Side-chain replacements in a minibinder against OsmC

The surface that the binder covers on the osmotically inducible protein OsmC, from the Bacteroidota/Chlorobiota group, consists of an exposed β-strand, a largely nonpolar helical face beside it and a loop near the amino terminus. The binder is a 63-residue miniprotein. All structures and binding effects described here come from computation, not measurement.

Target sequence: MGNGEAFSPTDLFATSLGICGITTIAIKMKDMDINFDNTAVRVEKHMTTDLPRKVAKVIVEYTFAQRINELYRDTIRKIAESCPVALSISPEVEKVYIYNFPDQLPLRFDFEIISPLSASTFI

Starting binder: VSRRDEPQHLDVVAERDADGRIVALPIQIPPGFPAAIDPDGSYRVEVEERDDRARITFTPEER

Here is the predicted structure of the unmutated complex.
């Protein structure tokens, strides 16, 4: 009963975009004392509805596990959206990025990593 | 020992609709993975499917 649609190469295509973004952020910002561990990454792959059949759109959603200073947020977006995979795929593929920067995490724990709160925001 | 010298794994999970079609791919990224993988690095990549996930393993290439 778990035998639905199998993973396809285009699912791996979409996955690579999501992975490339978060790993590129981590390496380029390694000296900024920001920890990207436990970042939730969720991708959606959308194929064309008309022929020829190809990837039309990839949605990449990042949900960061800790509060990130607002001063870094634009840099994070720019780095993810210009990662090597993002720069290498056809410009005809629409890339949509969603960034969830939590403001509700208890900062009084300082560096303690809080368990991932998949959609911990109530809104 | 550098985490960059060890194999790294992640799991791609199938989020499915009522018809079993994949509608999203949550990616379970272990702690330390973002810092351990160099996006410009050379890796042998292996994919193993089991149940509702695909495990991708990145093994650093020997020079």
């Amino acid at each position: 009963m778990g035998n639905g649609e199998a993973f396809s190469p285009t699912d791996l295509f979409a996955t690579s975009l999501g992975i490339c973004g978060i790993t590129t952020i981590a390496i380029k910002m390694k000296d900024m004392d920001i920890n990207f561990d436990n970042t939730a990454v969720r991708v959606e792959k959308h194929m064309t509805t008309d022929l020829p059949r190809k990837v039309a759109k990839v949605i990449v959603e990042y949900t960061f596990a800790q509060r990130i200073n607002e001063l870094y947020r634009d840099t994070i977006r720019k780095i993810a959206e210009s990662c090597p995979v993002a720069l290498s795929i056809s410009p005809e593929v629409e890339k949509v990025y969603i960034y969830n920067f939590p403001d509700q995490l208890p900062l009084r724990f300082d560096f303690e990593i809080i368990s991932p709160l998949s959609a911990s925001t109530f809104i | 020992v550098s985490r960059r010298d060890e194999p790294q794994h992640l799991d791609v999970v199938a989020e499915r609709d009522a018809d079993g079609r994949i509608v999203a791919l949550p990616i379970q990224i272990p702690p330390g993975f973002p810092a351990a993988i160099d996006p410009d690095g050379s890796y042998r990549v292996e994919v193993e499917e089991r149940d509702d996930r695909a495990r991708i393993t990145f093994t650093p290439e020997e020079r």

Initially, the binder's second strand pairs with the target's strand through backbone hydrogen bonds at target Val41 and Val43. The following binder loop lies over the helical face, and several binder side chains surround target Phe7. Each candidate is made from, and compared with, the best design so far, called the template. Replacements always refer to the binder.

The first candidate, Leu25Phe with Ser42Pro and Asp52Gly, ranks worse than the template. The ring at position 25 reaches target Thr15 but gives up packing against target Val43, and the binder shifts. The other two positions make little or no contact, though proline and glycine could alter their loops. The starting design remains the template.

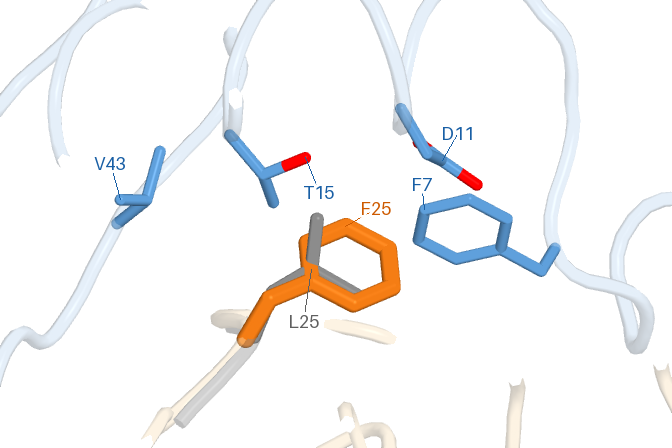
Leu25Phe beside target Phe7, Asp11, Thr15 and Val43, with the old side chain gray, the new one orange and target residues blue. Each close-up shows one of several predicted models, with close polar atoms joined by dashes; the description keeps to bonds found in a majority of the models.

Val12Gln, Glu15Asp and Glu49Tyr together are predicted to be very harmful, and no reliable complex emerges. In the template, binder Val12 rests against target Phe7 and Thr15, Glu49 also touches Phe7, and Glu15 forms a salt bridge with target Arg42. A polar amide may suit that nonpolar patch poorly, but the cause cannot be identified.

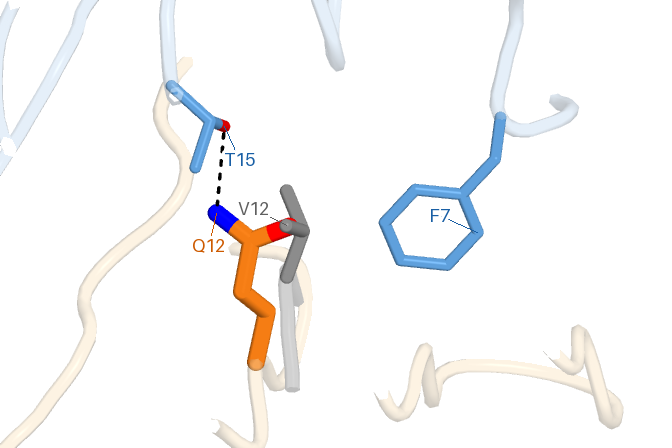
Val12Gln with target Phe7 and Thr15.

Combining Val12Tyr, Gly32Asp and Pro39Asn is computed to be strongly unfavorable, again leaving the binder's placement uncertain. Tyrosine may crowd the space valine fills, aspartate brings a like charge near target Asp37, and asparagine is a polar substitute for a proline lying on the target helix.

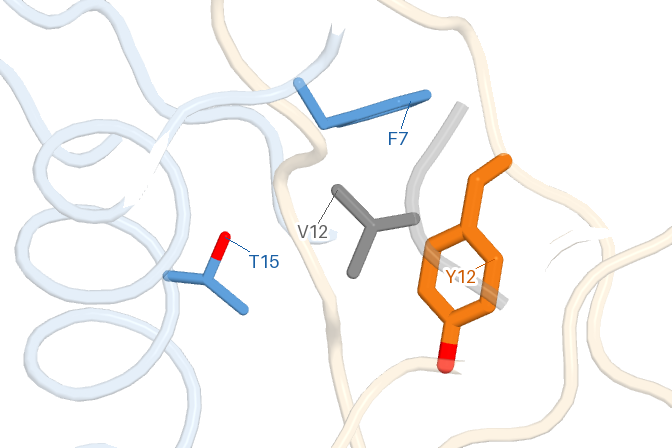
Val12Tyr with target Phe7 and Thr15, the variant overlaid on the earlier design's pose.

Val12Ile with Gln28Val is predicted to strengthen binding. Binder Ile12 keeps contact with target Phe7, though not Thr15, and Val28 packs against target Asn38, where glutamine had no lasting contact. Binder Ile29 gains backbone hydrogen bonds with target Asn38 and Thr39 and meets target Ile22. Both new residues are β-branched and favor strands, so the gain plausibly reflects the longer strand pairing. This pair is carried forward in the new template.

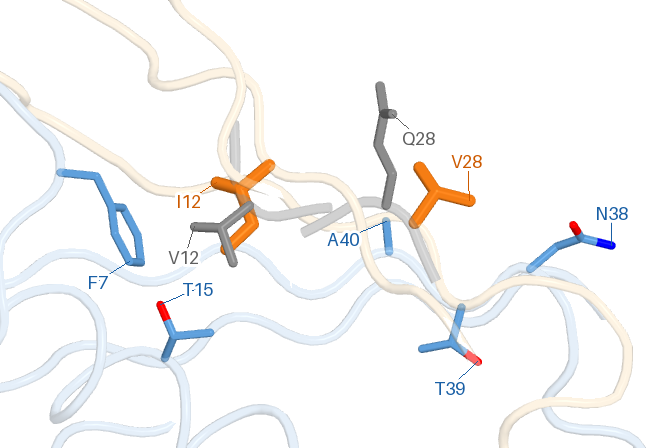
Val12Ile and Gln28Val with target Phe7, Thr15, Asn38, Thr39 and Ala40.

A candidate bearing Val23Ala, Ala24Ile and Leu25Phe ranks worse. Binder Ala23 pairs with the backbone of target Lys45, Ile24 spans target Arg42 and Glu44, and Phe25 adds target Thr15 and Val43. The binder moves, however, losing its salt bridge to Arg42 and hydrogen bonds to target Glu5. The template is kept.

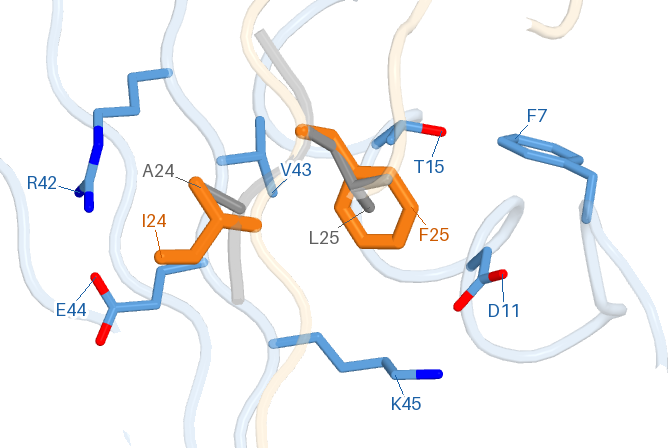
Leu25Phe and Ala24Ile with target Phe7, Asp11, Thr15 and Arg42 through Lys45.

Gln8Pro with Leu25Phe is predicted to weaken binding greatly. Position 8 has no persistent contact before or after, but proline lacks an amide hydrogen and may disturb the binder's first strand. Phe25 again reaches target Thr15, while binder Gly20 and Ile22 lose their hydrogen bonds to target Glu5.

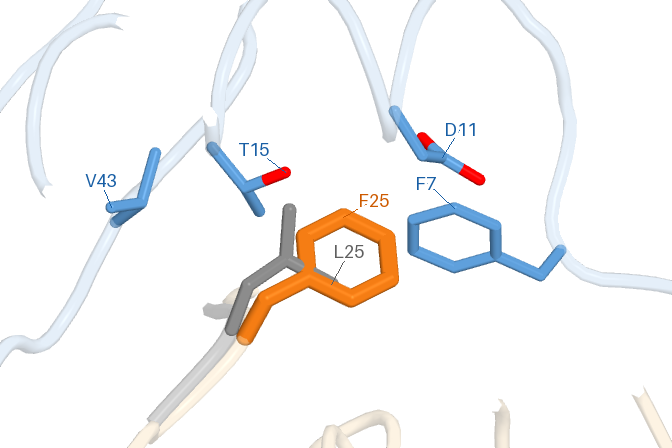
Leu25Phe with target Phe7, Asp11, Thr15 and Val43, the old binder overlaid on the new pose.

The pair Gly32Ile and Asp38Thr ranks far below the template. The backbone hydrogen bond from binder Gly32 to target Asp37 disappears, as does the contact of binder Asp38 with target Ile27. The binder shifts and Ile29 unpairs from target Asn38. The loop may need a conformation that glycine adopts more easily than isoleucine.

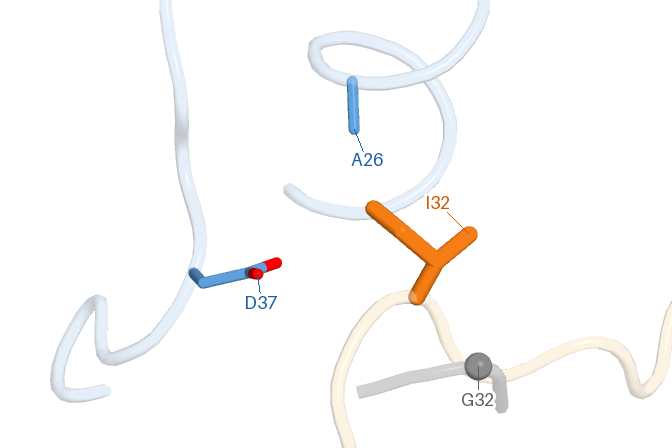
Gly32Ile with target Ala26 and Asp37, the old binder overlaid on the new pose.

Glu15Ile and Leu25Met are jointly computed to be highly unfavorable. Isoleucine cannot replace the salt bridge to target Arg42 and finds no other partner. Methionine retains leucine's contacts and adds target Thr15, but binder Ile22 leaves target Glu5. The missing charge pair may contribute, although its effect is not isolated.

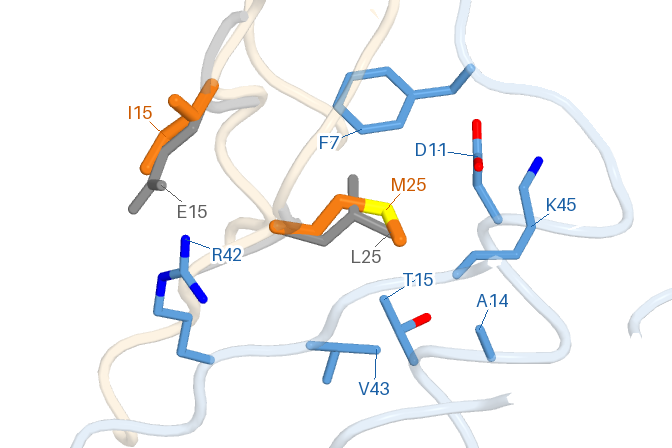
Leu25Met and Glu15Ile with target Phe7, Asp11, Ala14, Thr15, Arg42, Val43 and Lys45.

For Ile29Leu with Pro39Leu, the prediction is much weaker binding. Binder Ile29 sits against target Ile22, Thr39 and Val41, whereas leucine only grazes them and loses both backbone hydrogen bonds. Leu39 keeps target Ile27 but not Thr23 or Thr24. Since leucine is about as hydrophobic as isoleucine, shape and strand preference probably matter at position 29.

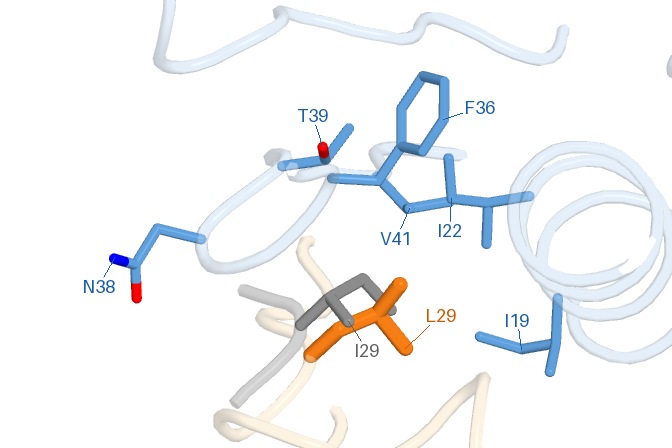
Ile29Leu with target Ile19, Ile22, Phe36, Asn38, Thr39 and Val41.

Ile22Asn with Pro31Asn is predicted to be very harmful. Binder Asn22 hydrogen-bonds to target Asp11 but abandons isoleucine's contacts with target Glu5, and Asn31 touches target Asp37 as proline did. Packing by binder Val28 and Ile29 also diminishes, suggesting that one new polar bond does not repay a looser strand.

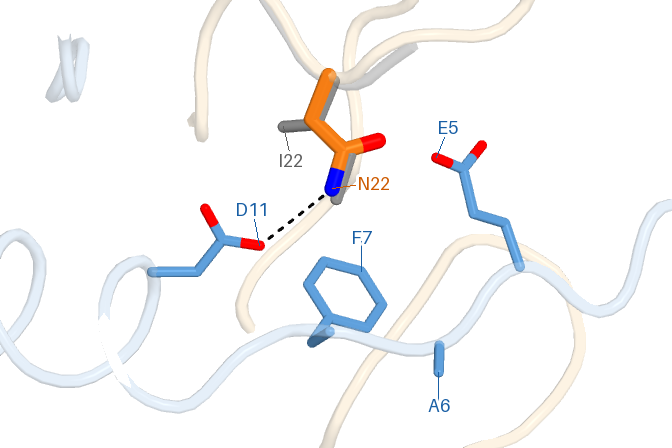
Ile22Asn with target Glu5, Ala6, Phe7 and Asp11.

Introducing Arg16Tyr, Phe33Tyr and Asp52Tyr gives a far worse ranking and no dependable binding arrangement. In the template, binder Arg16 bonds to the backbone of target Glu5, Phe33 lies on target Ile19 and Thr23, and Asp52 makes no regular contact. A hydroxyl on the ring at position 33 could be costly to bury, but this is conjecture.

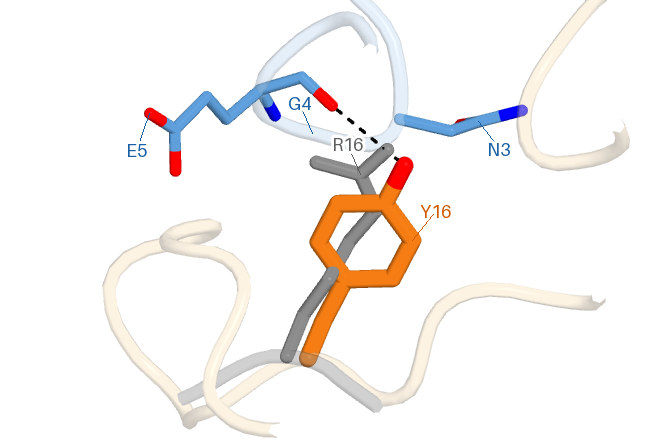
Arg16Tyr with target Asn3, Gly4 and Glu5.

Ala24Gly with Phe33Arg is computed to be unfavorable. Glycine removes the methyl group resting on target Arg42, and arginine leaves the helical face, only brushing target Asp37. Binder Ile29 also loses its bond to target Asn38. The likely costs are lost nonpolar packing and a more flexible strand.

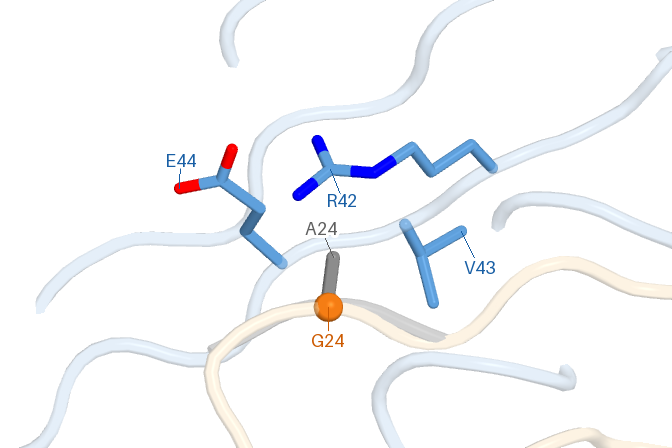
Ala24Gly with target Arg42, Val43 and Glu44.

The combination Arg16Tyr, Arg21Asn and Val28Met ranks worse. Binder Tyr16 keeps the hydrogen bond to target Glu5 and spreads over the amino terminus, Asn21 remains marginal, and Met28 adds target Ala40 and Phe109. Only the packing of binder Glu49 on target Phe7 is lost, so the contacts do not readily explain the result.

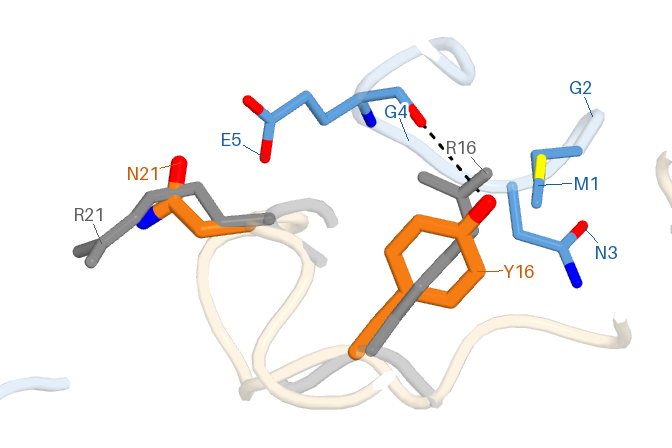
Arg16Tyr and Arg21Asn with target Met1 through Glu5.

Val23Ser with Ile29Gln is predicted to weaken binding substantially. Serine, like valine, hardly reaches target Glu44. Glutamine makes a hydrogen bond to the backbone of target Thr39 but forfeits isoleucine's packing and strand pairing. As with leucine, this points to a preference for a branched, nonpolar strand residue at position 29.

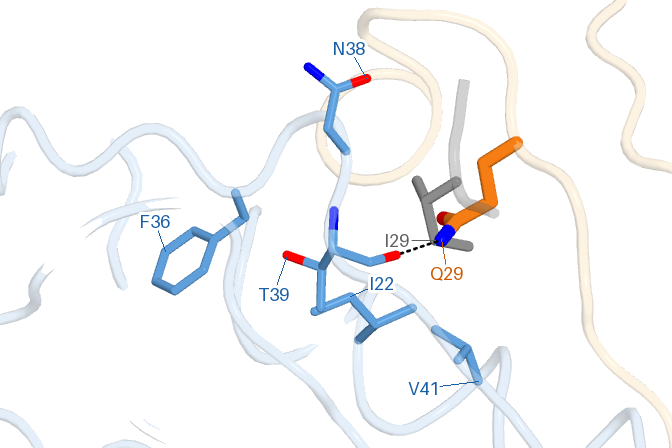
Ile29Gln with target Ile22, Phe36, Asn38, Thr39 and Val41.

Val23Ala, Ala24Ile and Pro34Leu together are predicted to be helpful. Proline at position 34 touches only target Phe36, while leucine also fits against target Ile22, Thr23 and Ala26. Binder Ala23 pairs with target Lys45, and Ile24 lies across the aliphatic stems of target Arg42 and Glu44. As the binder shifts, it loses the Glu15 salt bridge and two backbone bonds to target Glu5, while binder Arg16 gains a salt bridge to target Asp11, albeit near the like-charged target Lys45. The same replacements at 23 and 24 ranked worse alongside Leu25Phe, which suggests that Leu34 helps, that Phe25 hurts, or both. All three enter the template.

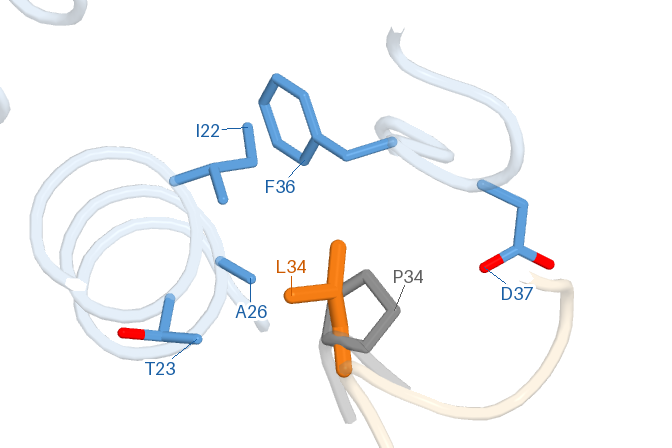
Pro34Leu with target Ile22, Thr23, Ala26, Phe36 and Asp37.

With Leu25Phe and Leu34Phe, the design ranks far worse. Binder Phe34 touches the same residues as leucine, and Phe25 adds target Phe7 and Thr15, but binder Ala23 and Val47 lose their packing on target Lys45 and Phe7, respectively. The rings may be too bulky for the partners to settle closely, and neither is retained.

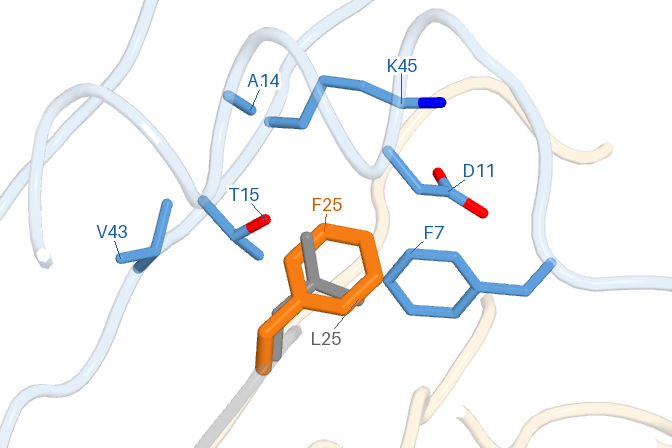
Leu25Phe with target Phe7, Asp11, Ala14, Thr15, Val43 and Lys45.

The best design overall carries Val12Ile, Val23Ala, Ala24Ile, Gln28Val and Pro34Leu. It ranks far better than the start, and its interface is predicted with confidence.

Final binder: VSRRDEPQHLDIVAERDADGRIAILPIVIPPGFLAAIDPDGSYRVEVEERDDRARITFTPEER

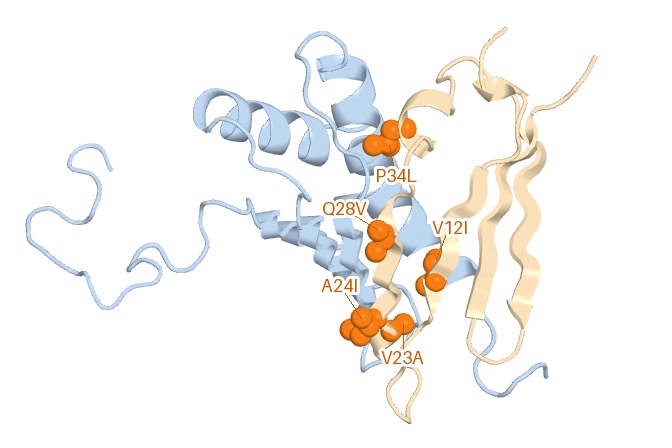
The whole final complex, with the target pale blue, the binder pale orange and side chains differing from the start as orange spheres.

On this target, the predictions favor a long strand pairing, from binder positions 21 to 29 along target Met47 to Asn38. The preferred side chains are alanine at 23, leucine at 25 and β-branched nonpolar residues at 24, 28 and especially 29. They also favor leucine at 34 against the helical face, a compact aliphatic residue at 12 beside target Phe7, and retention of Arg16 near target Asp11. Because replacements were always combined, these individual preferences are inferences. The changes to avoid are those found only in poorer candidates: phenylalanine or methionine at 25, phenylalanine at 34, polar residues at 12, 22, 29 or 33, proline in the first strand and loss of Gly32.